An antibody Fv against a bacterial integron gene cassette protein

The site on this integron gene cassette protein posed a mixed chemical problem. It set hydrophobic side chains among amides and charges of both signs, along strands and loops whose backbone also needed hydrogen-bond partners. Every structure and outcome here was computed, so effects on binding are presumably fair estimates, but none was measured.

Target: MSEYKFTQYFENDVLLKRPYLKKEWCIRVIQNPLKCEPQENNRFRFWGIIPEFDNKILRVITLENKTTIHNAFPDRRFKL

Starting Fv: VH: EVQLVESGGGLVQPGGSLRLSCAASGFTLSKYFIHWVRQAPGKGLEWVARINTGFGITNYADSVKGRFTISADTSKNTAYLQMNSLRAEDTAVYYCARAISESLPGILGYWGQGTLVTVSS VL: DIQMTQSPSSLSASVGDRVTITCRASQDIRELLAWYQQKPGKAPKLLIYSADTLESGVPSRFSGSGSGTDFTLTISSLQPEDFATYYCQQAVFPPATFGQGTKVEIK

Structure prediction before any mutation:
């Protein structure tokens, strides 16, 4: 049973705009973040390194429940 | 003042069980990652497990998966490590540690003084 | 898992000496490295995080440097209270992994 979901925005806009993204990367980042914090509109953001994507930092944004993924993108300006 | 106090260590036979407690004060436990790190006599540090109840995250070292369970009781501001099927190689001082901030899970800013677990016949 | 290898495993030094300890990661961890000090019978204490950021209350004789795979902890003028074991730790991926430690002893 999968405990993770993706919004229609993620499925219909994010993945189309960024076809290189993999859903498994987003789940991995949420489960093993190197940084995480709340953001506006009752959302949460998580950062993680994706070794198989040239060690890029991926930012993943979830809804309030922290398990419904809304957005994800490489974060080139990430700092601790 | 941030404080972490471990308890529940002791002598136990192989195959036995113990539950360690980590009583936290000076901060809200559910806002931070809490880790267990152990150190066998004369050896280095070995990470065991972590929990953040606010984010719903738990992770375990492979050496303890299936035998150890990390948990927390937010009403008591206390984390626990339930250790089952104990082996001689689990003998160590067990430390609990808190992440340095709410947002940085992996940097261990605050440590308790540890509790000794000895697994011996 | 990311292996962390420290060098040397131990060293002897005199008060006032400059001491350098190195840590090598088995893969690129950017700057996501911490250093800890541990005295006998005591819990570890965080000294440095993000490779070069000194934790509050840590004396300025301690400094860290490096990125990627190679990192260094330096004590510019060793004091009597600095005789301890030092550990590096990567903060990128669970399981959190520590170096094997470097014991700094009085000569």
């Amino acid at each position: 049973m999968s405990e993770y979901k993706f919004t229609q925005y993620f499925e219909n806009d994010v993945l189309l705009k960024r076809p290189y993204l993999k859903k498994e990367w987003c789940i991995r980042v949420i489960q093993n973040p190197l940084k995480c914090e709340p953001q506006e509109n009752n959302r949460f953001r998580f950062w993680g390194i994706i070794p198989e994507f040239d060690n890029k930092i991926l930012r993943v944004i979830t809804l309030e429940n922290k398990t419904t993924i809304h957005n994800a993108f490489p974060d080139r300006r990430f700092k601790l | 003042e941030v404080q972490l106090v471990e308890s529940g260590g002791g002598l136990v036979q192989p195959g036995g069980s113990l539950r360690l407690s980590c009583a936290a004060s000076g901060f809200t436990l559910s806002k931070y990652f809490i880790h267990w790190v152990r150190q066998a006599p004369g050896k280095g540090l070995e990470w065991v497990a972590r929990i953040n109840t606010g984010f719903g995250i738990t992770n375990y070292a492979d050496s303890v998966k299936g035998r150890f369970t990390i948990s927390a009781d937010t009403s008591k501001n206390t984390a626990y490590l339930q250790m089952n099927s104990l082996r001689a190689e689990d003998t160590a001082v067990y430390y609990c540690a808190r992440a340095i901030s709410e947002s940085l899970p992996g940097i261990l800013g605050y440590w308790g003084q540890g509790t000794l677990v000895t697994v011996s016949s | 898992d990311i292996q962390m290898t420290q060098s040397p495993s131990s060293l002897s030094a005199s008060v006032g000496d400059r001491v350098t300890i190195t840590c090598r990661a088995s893969q690129d961890i950017r700057e996501l490295l911490a250093w800890y000090q541990q005295k006998p019978g005591k819990a570890p204490k965080l000294l440095i995080y993000s490779a070069d950021t000194l934790e509050s209350g840590v004396p300025s004789r301690f400094s860290g440097s490096g990125s990627g795979t190679d990192f260094t902890l330096t004590i510019s003028s060793l004091q009597p209270e600095d005789f301890a074991t030092y550990y590096c730790q990567q903060a990128v991926f669970p399981p959190a992994t520590f170096g094997q430690g470097t014991k700094v002893e009085i000569k």

Binder residues are marked HC or LC, for heavy or light chain, and unmarked residues belong to the target. Numbering is sequential along each chain. Each mutant was built from and compared with the working design, the best so far.

1. The mutant with leucine in place of LC Phe93 and threonine in place of LC Pro94 performed on par with the starting design in the prediction. The leucine gave up the ring's packing on Ile49 and Pro51, while the threonine added hydrogen bonds to Asn32. Either the changes offset each other or neither mattered much.

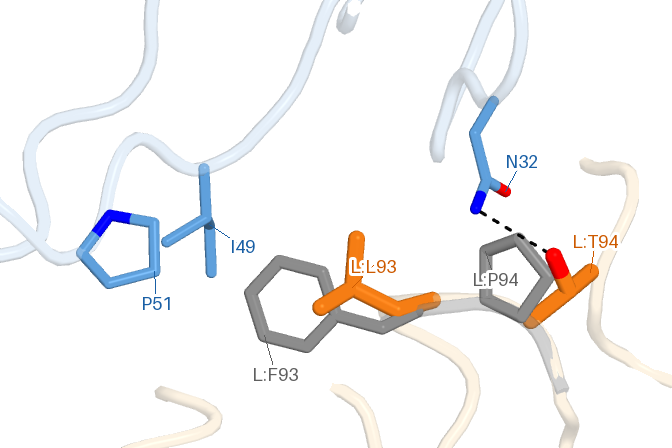
LC Phe93 to leucine and Pro94 to threonine near Asn32, Ile49 and Pro51, with old side chains gray, new ones orange and target residues blue. Each close-up shows one of several predicted models, with close polar atoms joined by dashes; only those that persist from model to model count as bonds in the text.

2. Tyrosine in place of HC Asn59, with threonine in place of LC Leu32, greatly weakened the predicted association. The tyrosine traded a hydrogen bond to Asn32 for packing, and the threonine kept Leu80 but lost Leu34. HC Phe55 also left Cys36 and Phe44, and HC Gly54 lost its backbone bond to Lys66, suggesting that CDR-H2 had been displaced.

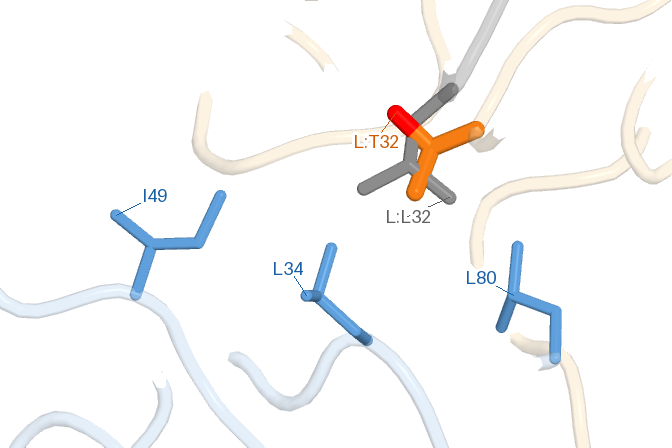
LC Leu32 to threonine, with Leu34, Ile49 and Leu80.

3. With glycine in place of HC Ser103 and serine in place of LC Pro94, modelled affinity fell steeply. The glycine preserved the backbone bond to Cys36 but no longer packed on Lys35, and the new serine only grazed Asn32. Both swaps may also have loosened their loops.

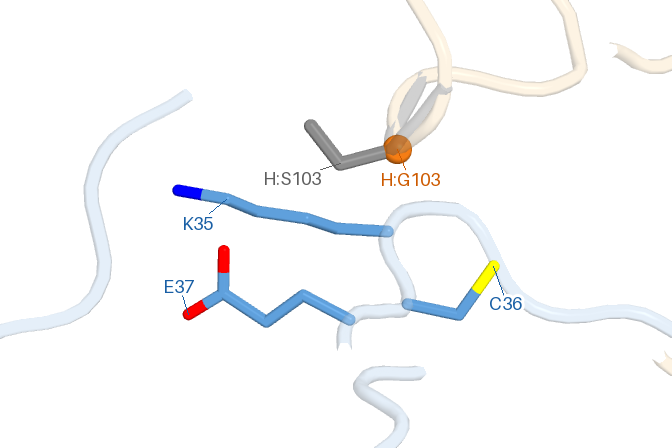
HC Ser103 to glycine, with Lys35, Cys36 and Glu37.

4. With threonine in place of HC Ile57 and proline in place of LC Phe93, binding was expected to be poorer. The threonine lay on Gln31 instead of Pro33, and the proline on Leu34 instead of Ile49 and Pro51. HC Phe55 again left Cys36 and Phe44, and the bond to Lys66 broke; new contacts around Ile30, Gln31 and Pro33 apparently did not compensate.

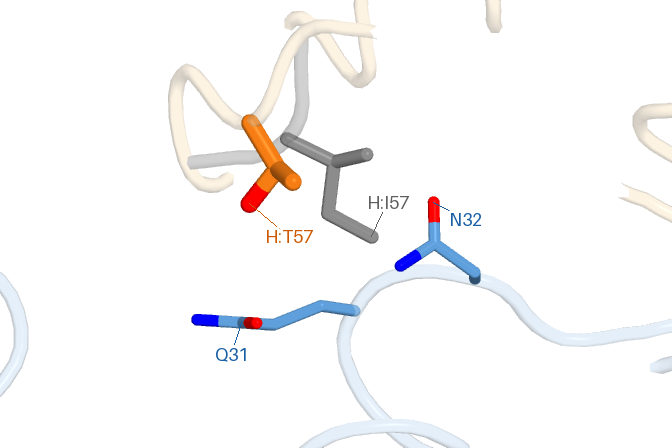
HC Ile57 to threonine near Gln31 and Asn32, with the old binder laid onto the new pose.

5. Aspartate in place of HC Ser103 made predicted binding much worse. It formed a salt bridge with Lys35, but also sat close to the like charge of Glu37. The backbone bond to Cys36 disappeared, as did the packing of HC Leu104 on Lys35. An exposed ion pair was probably poor payment for those costs.

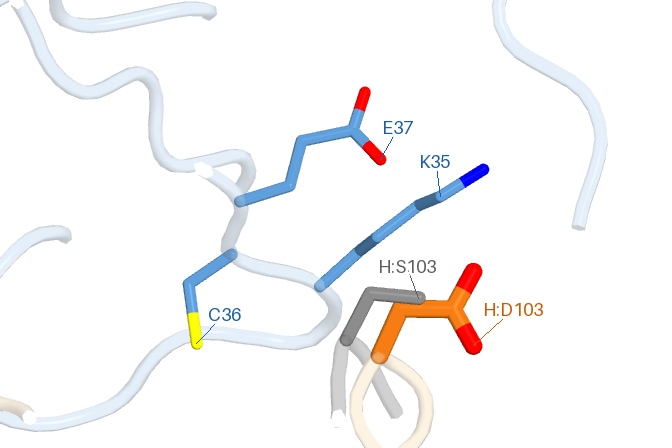
HC Ser103 to aspartate, with Lys35, Cys36 and Glu37.

6. The mutant with arginine in place of HC Asn59 and threonine in place of LC Val92 fared far worse in the model. The long arginine bonded to Gln31 rather than Asn32, while the threonine kept Ile49 and added Leu34. HC Phe55 lost Phe44 and HC Ile57 lost Pro33, another hint that CDR-H2 tolerated bulk at HC 59 badly, though that swap was never made alone.

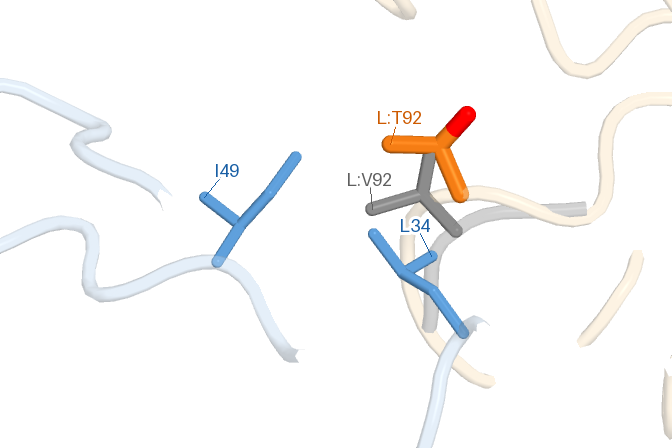
LC Val92 to threonine, with Leu34 and Ile49.

7. Alanine in place of LC Val92, with leucine in place of LC Ala96, strengthened the predicted association, and this mutant became the working design. The alanine merely brushed Leu34 and Ile49, where valine had packed on Ile49, and LC 96 made no steady target contact before or after. The contacts did not explain the gain.

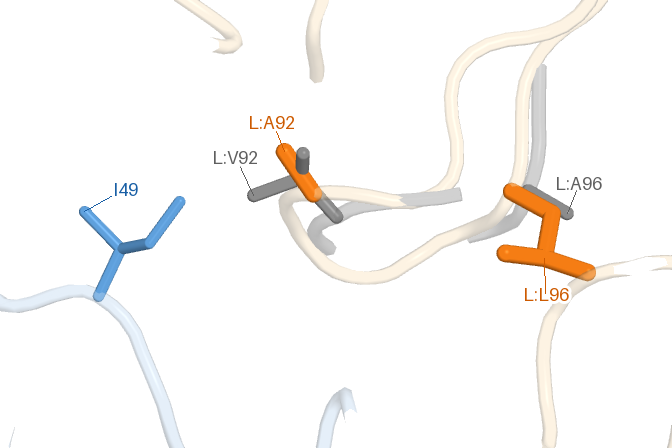
LC Val92 to alanine and Ala96 to leucine, with Ile49.

8. With isoleucine in place of LC Ala91, computed affinity rose, and the swap was kept. Alanine had grazed Leu34, and isoleucine grazed Leu80 as well. Around it, HC Leu104 gained packing on Leu80 and LC Leu32 on Leu34, and LC Arg30 bonded to the Asn55 backbone, although HC Phe33 lost Cys36 and HC Phe55 lost Glu37. The larger side chain plausibly helped by bracing neighbouring loops.

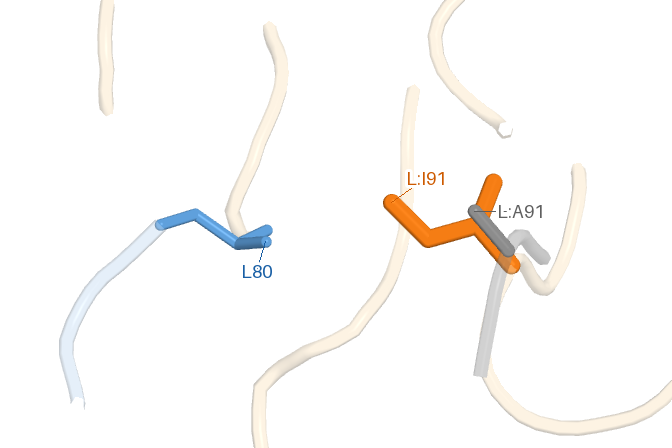
LC Ala91 to isoleucine, with Leu80.

9. Given tyrosine in place of HC Ser103 and glutamate in place of HC Leu104, binding was expected to be poorer. The tyrosine retained the backbone bond to Cys36 and spread along Lys35 to Pro38. The glutamate, however, gave up leucine's packing on Lys35 and Leu80 and left a charge beside hydrophobic Leu34 and Leu80, a likely penalty.

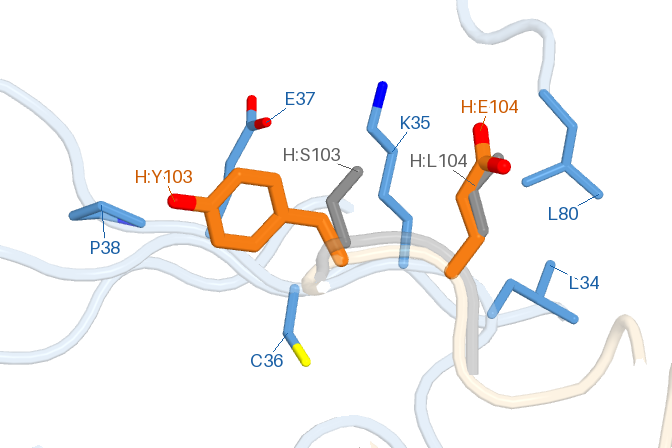
HC Ser103 to tyrosine and Leu104 to glutamate, with Leu34 through Pro38 and Leu80.

10. Histidine in place of HC Pro105, with tyrosine in place of LC Arg30, worsened predicted binding severely. The proline had rested on Pro33 and Leu34, and the arginine had lain across Ile49 and Ile57 while bonding to the Asn55 backbone. The mutant could not be placed reliably, so there were no new contacts to interpret.

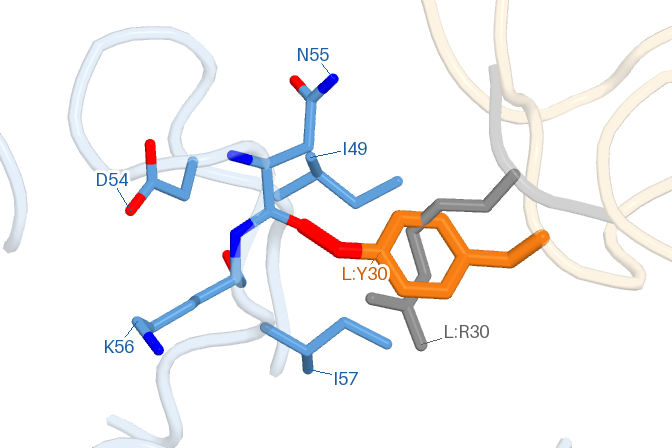
LC Arg30 to tyrosine, with Ile49 and Asp54 through Ile57.

11. The mutant with asparagine in place of both HC Phe55 and HC Pro105 was predicted to perform far worse. HC Asn105 gained hydrogen bonds to the backbone of Pro33 and Leu34. HC Asn55, though, abandoned the ring's seat on Cys36, Phe44, Phe46 and Lys66, and its loop lost contact with Pro33 and the Gln31 backbone. Losing the aromatic packing seemed the likelier cause.

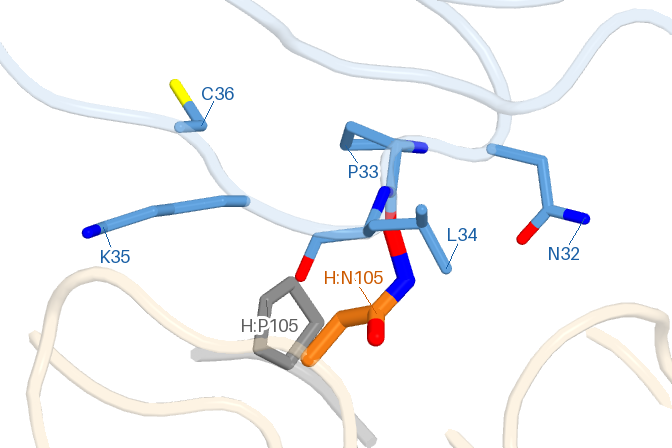
HC Pro105 to asparagine, with Asn32 through Cys36.

12. Tryptophan in place of HC Glu102, with glutamate in place of HC Leu104, sharply weakened the modelled association. The tryptophan packed on Glu37 and Pro38, where the old side chain had only skimmed Cys36. HC Glu104 again failed to pack on Lys35 and Leu80, and again a nearby aromatic did not rescue the design.

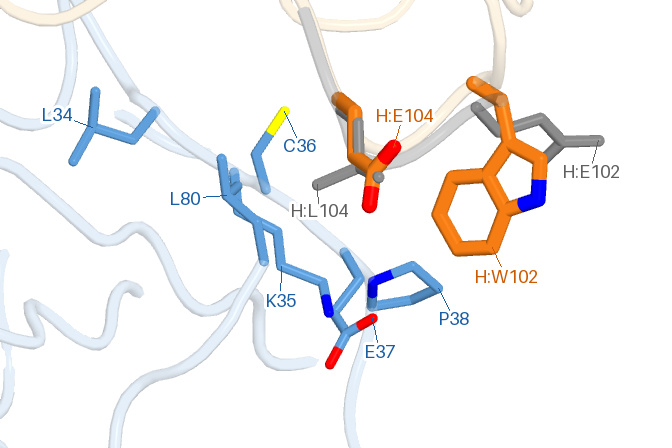
HC Glu102 to tryptophan and Leu104 to glutamate, with Leu34 through Pro38 and Leu80.

13. With glycine in place of LC Leu32, predicted affinity held about steady. The leucine's packing on Leu34 and Leu80 went, as did that of HC Leu104 on Leu80. However, LC Ser50 now packed on Leu80 and bonded to its backbone, and HC Ser103 met Lys35, perhaps making up the difference. This hinted that HC Tyr59 had been the costlier swap in mutant 2.

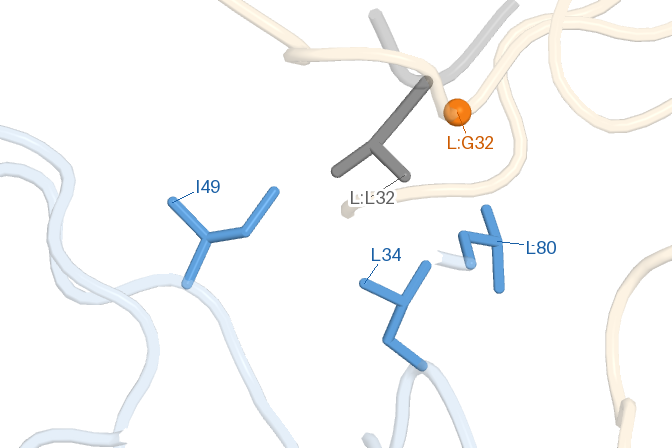
LC Leu32 to glycine, with Leu34, Ile49 and Leu80.

14. With leucine in place of LC Phe93 and valine in place of LC Pro94, binding was expected to be comparable. This time the leucine held Ile49 and Pro51, and the valine rested on Asn32 as proline had. Both were nonpolar substitutes doing much the same job.

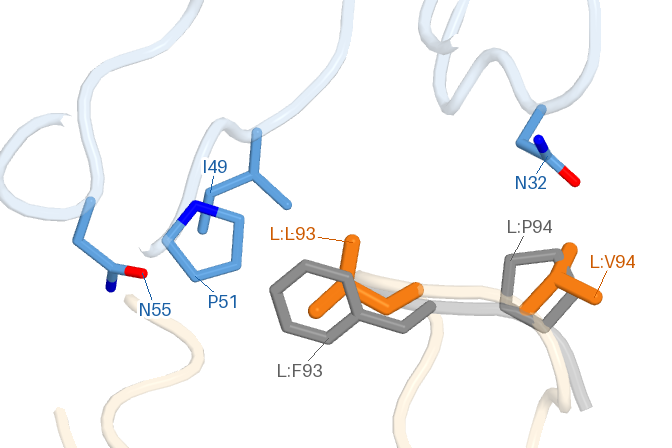
LC Phe93 to leucine and Pro94 to valine, with Asn32, Ile49, Pro51 and Asn55.

15. Leucine in place of HC Ile57, with serine in place of LC Phe93, left predicted binding much as it was. The leucine kept Pro33 and added Gln31, while the serine lost Ile49 and Pro51 and found no steady partner. The ring at LC 93 therefore looked dispensable, unless the leucine masked its loss.

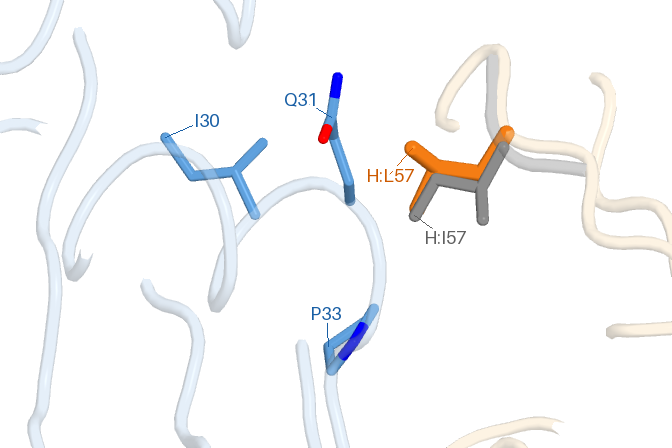
HC Ile57 to leucine, with Ile30, Gln31 and Pro33.

16. The mutant with serine in place of HC Pro105 and threonine in place of LC Pro94 performed better in the prediction and became the working design. Proline has no backbone NH to donate; the serine made a backbone-to-backbone bond with Leu34, added side-chain bonds to the Pro33 and Leu34 backbone, and still packed on Leu34. The threonine turned packing on Asn32 into a hydrogen bond. HC Phe33 regained Cys36, HC Phe55 regained Glu37, and HC Ser103 packed on Lys35. Better polar pairing probably helped, but neither swap was tested alone.

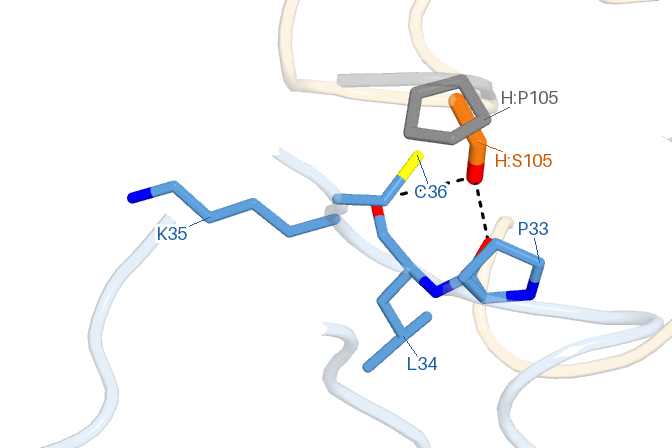
HC Pro105 to serine, with Pro33 through Cys36.

17. Asparagine in place of LC Asp28 did not appreciably alter the computed association, and was not kept. A backbone hydrogen bond to Asn55 gave way to packing, while LC Arg30 added packing on Asn55 and LC Thr94 on Asn32. The charge here seemed to matter little.

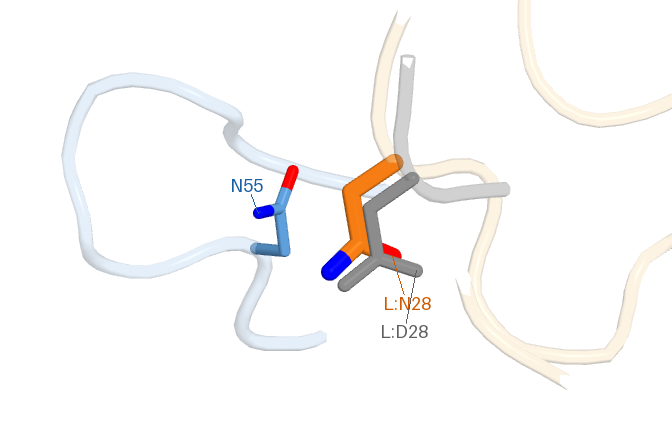
LC Asp28 to asparagine, with Asn55.

The best design overall was mutant 16, carrying LC Ile91, Ala92, Thr94 and Leu96 and HC Ser105. It was predicted to bind far better than the start, with a confidently modelled interface.

Final Fv: VH: EVQLVESGGGLVQPGGSLRLSCAASGFTLSKYFIHWVRQAPGKGLEWVARINTGFGITNYADSVKGRFTISADTSKNTAYLQMNSLRAEDTAVYYCARAISESLSGILGYWGQGTLVTVSS VL: DIQMTQSPSSLSASVGDRVTITCRASQDIRELLAWYQQKPGKAPKLLIYSADTLESGVPSRFSGSGSGTDFTLTISSLQPEDFATYYCQQIAFTPLTFGQGTKVEIK

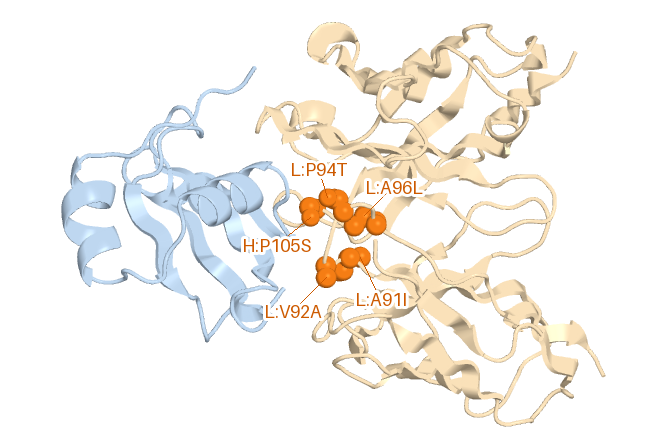
The final complex, with the target pale blue, the binder pale orange and side chains that differ from the start as orange spheres.

The predictions favored a binder that paired with the target's backbone from Pro33 to Cys36, using small, neutral serines at HC 103 and 105, with a hydrophobic HC Leu104 between them covering Lys35 and Leu80. They favored an aromatic at HC 55 against Cys36, Phe44 and Phe46, an aliphatic at HC 57 on Pro33, and short hydrogen-bonding residues at HC 59 and LC 94 facing Asn32. The best design also retained LC Arg30 across Ile49 and Ile57, and had isoleucine at LC 91, apparently as indirect support, alongside the LC Ala92 and Leu96 pair. LC 28, 32 and 93 looked more forgiving. The clearest thing to avoid was aspartate at HC 103. On the weaker evidence of paired swaps, the predictions also disfavored an acid at HC 104, bulk at HC 59, and anything that unseated HC Phe55.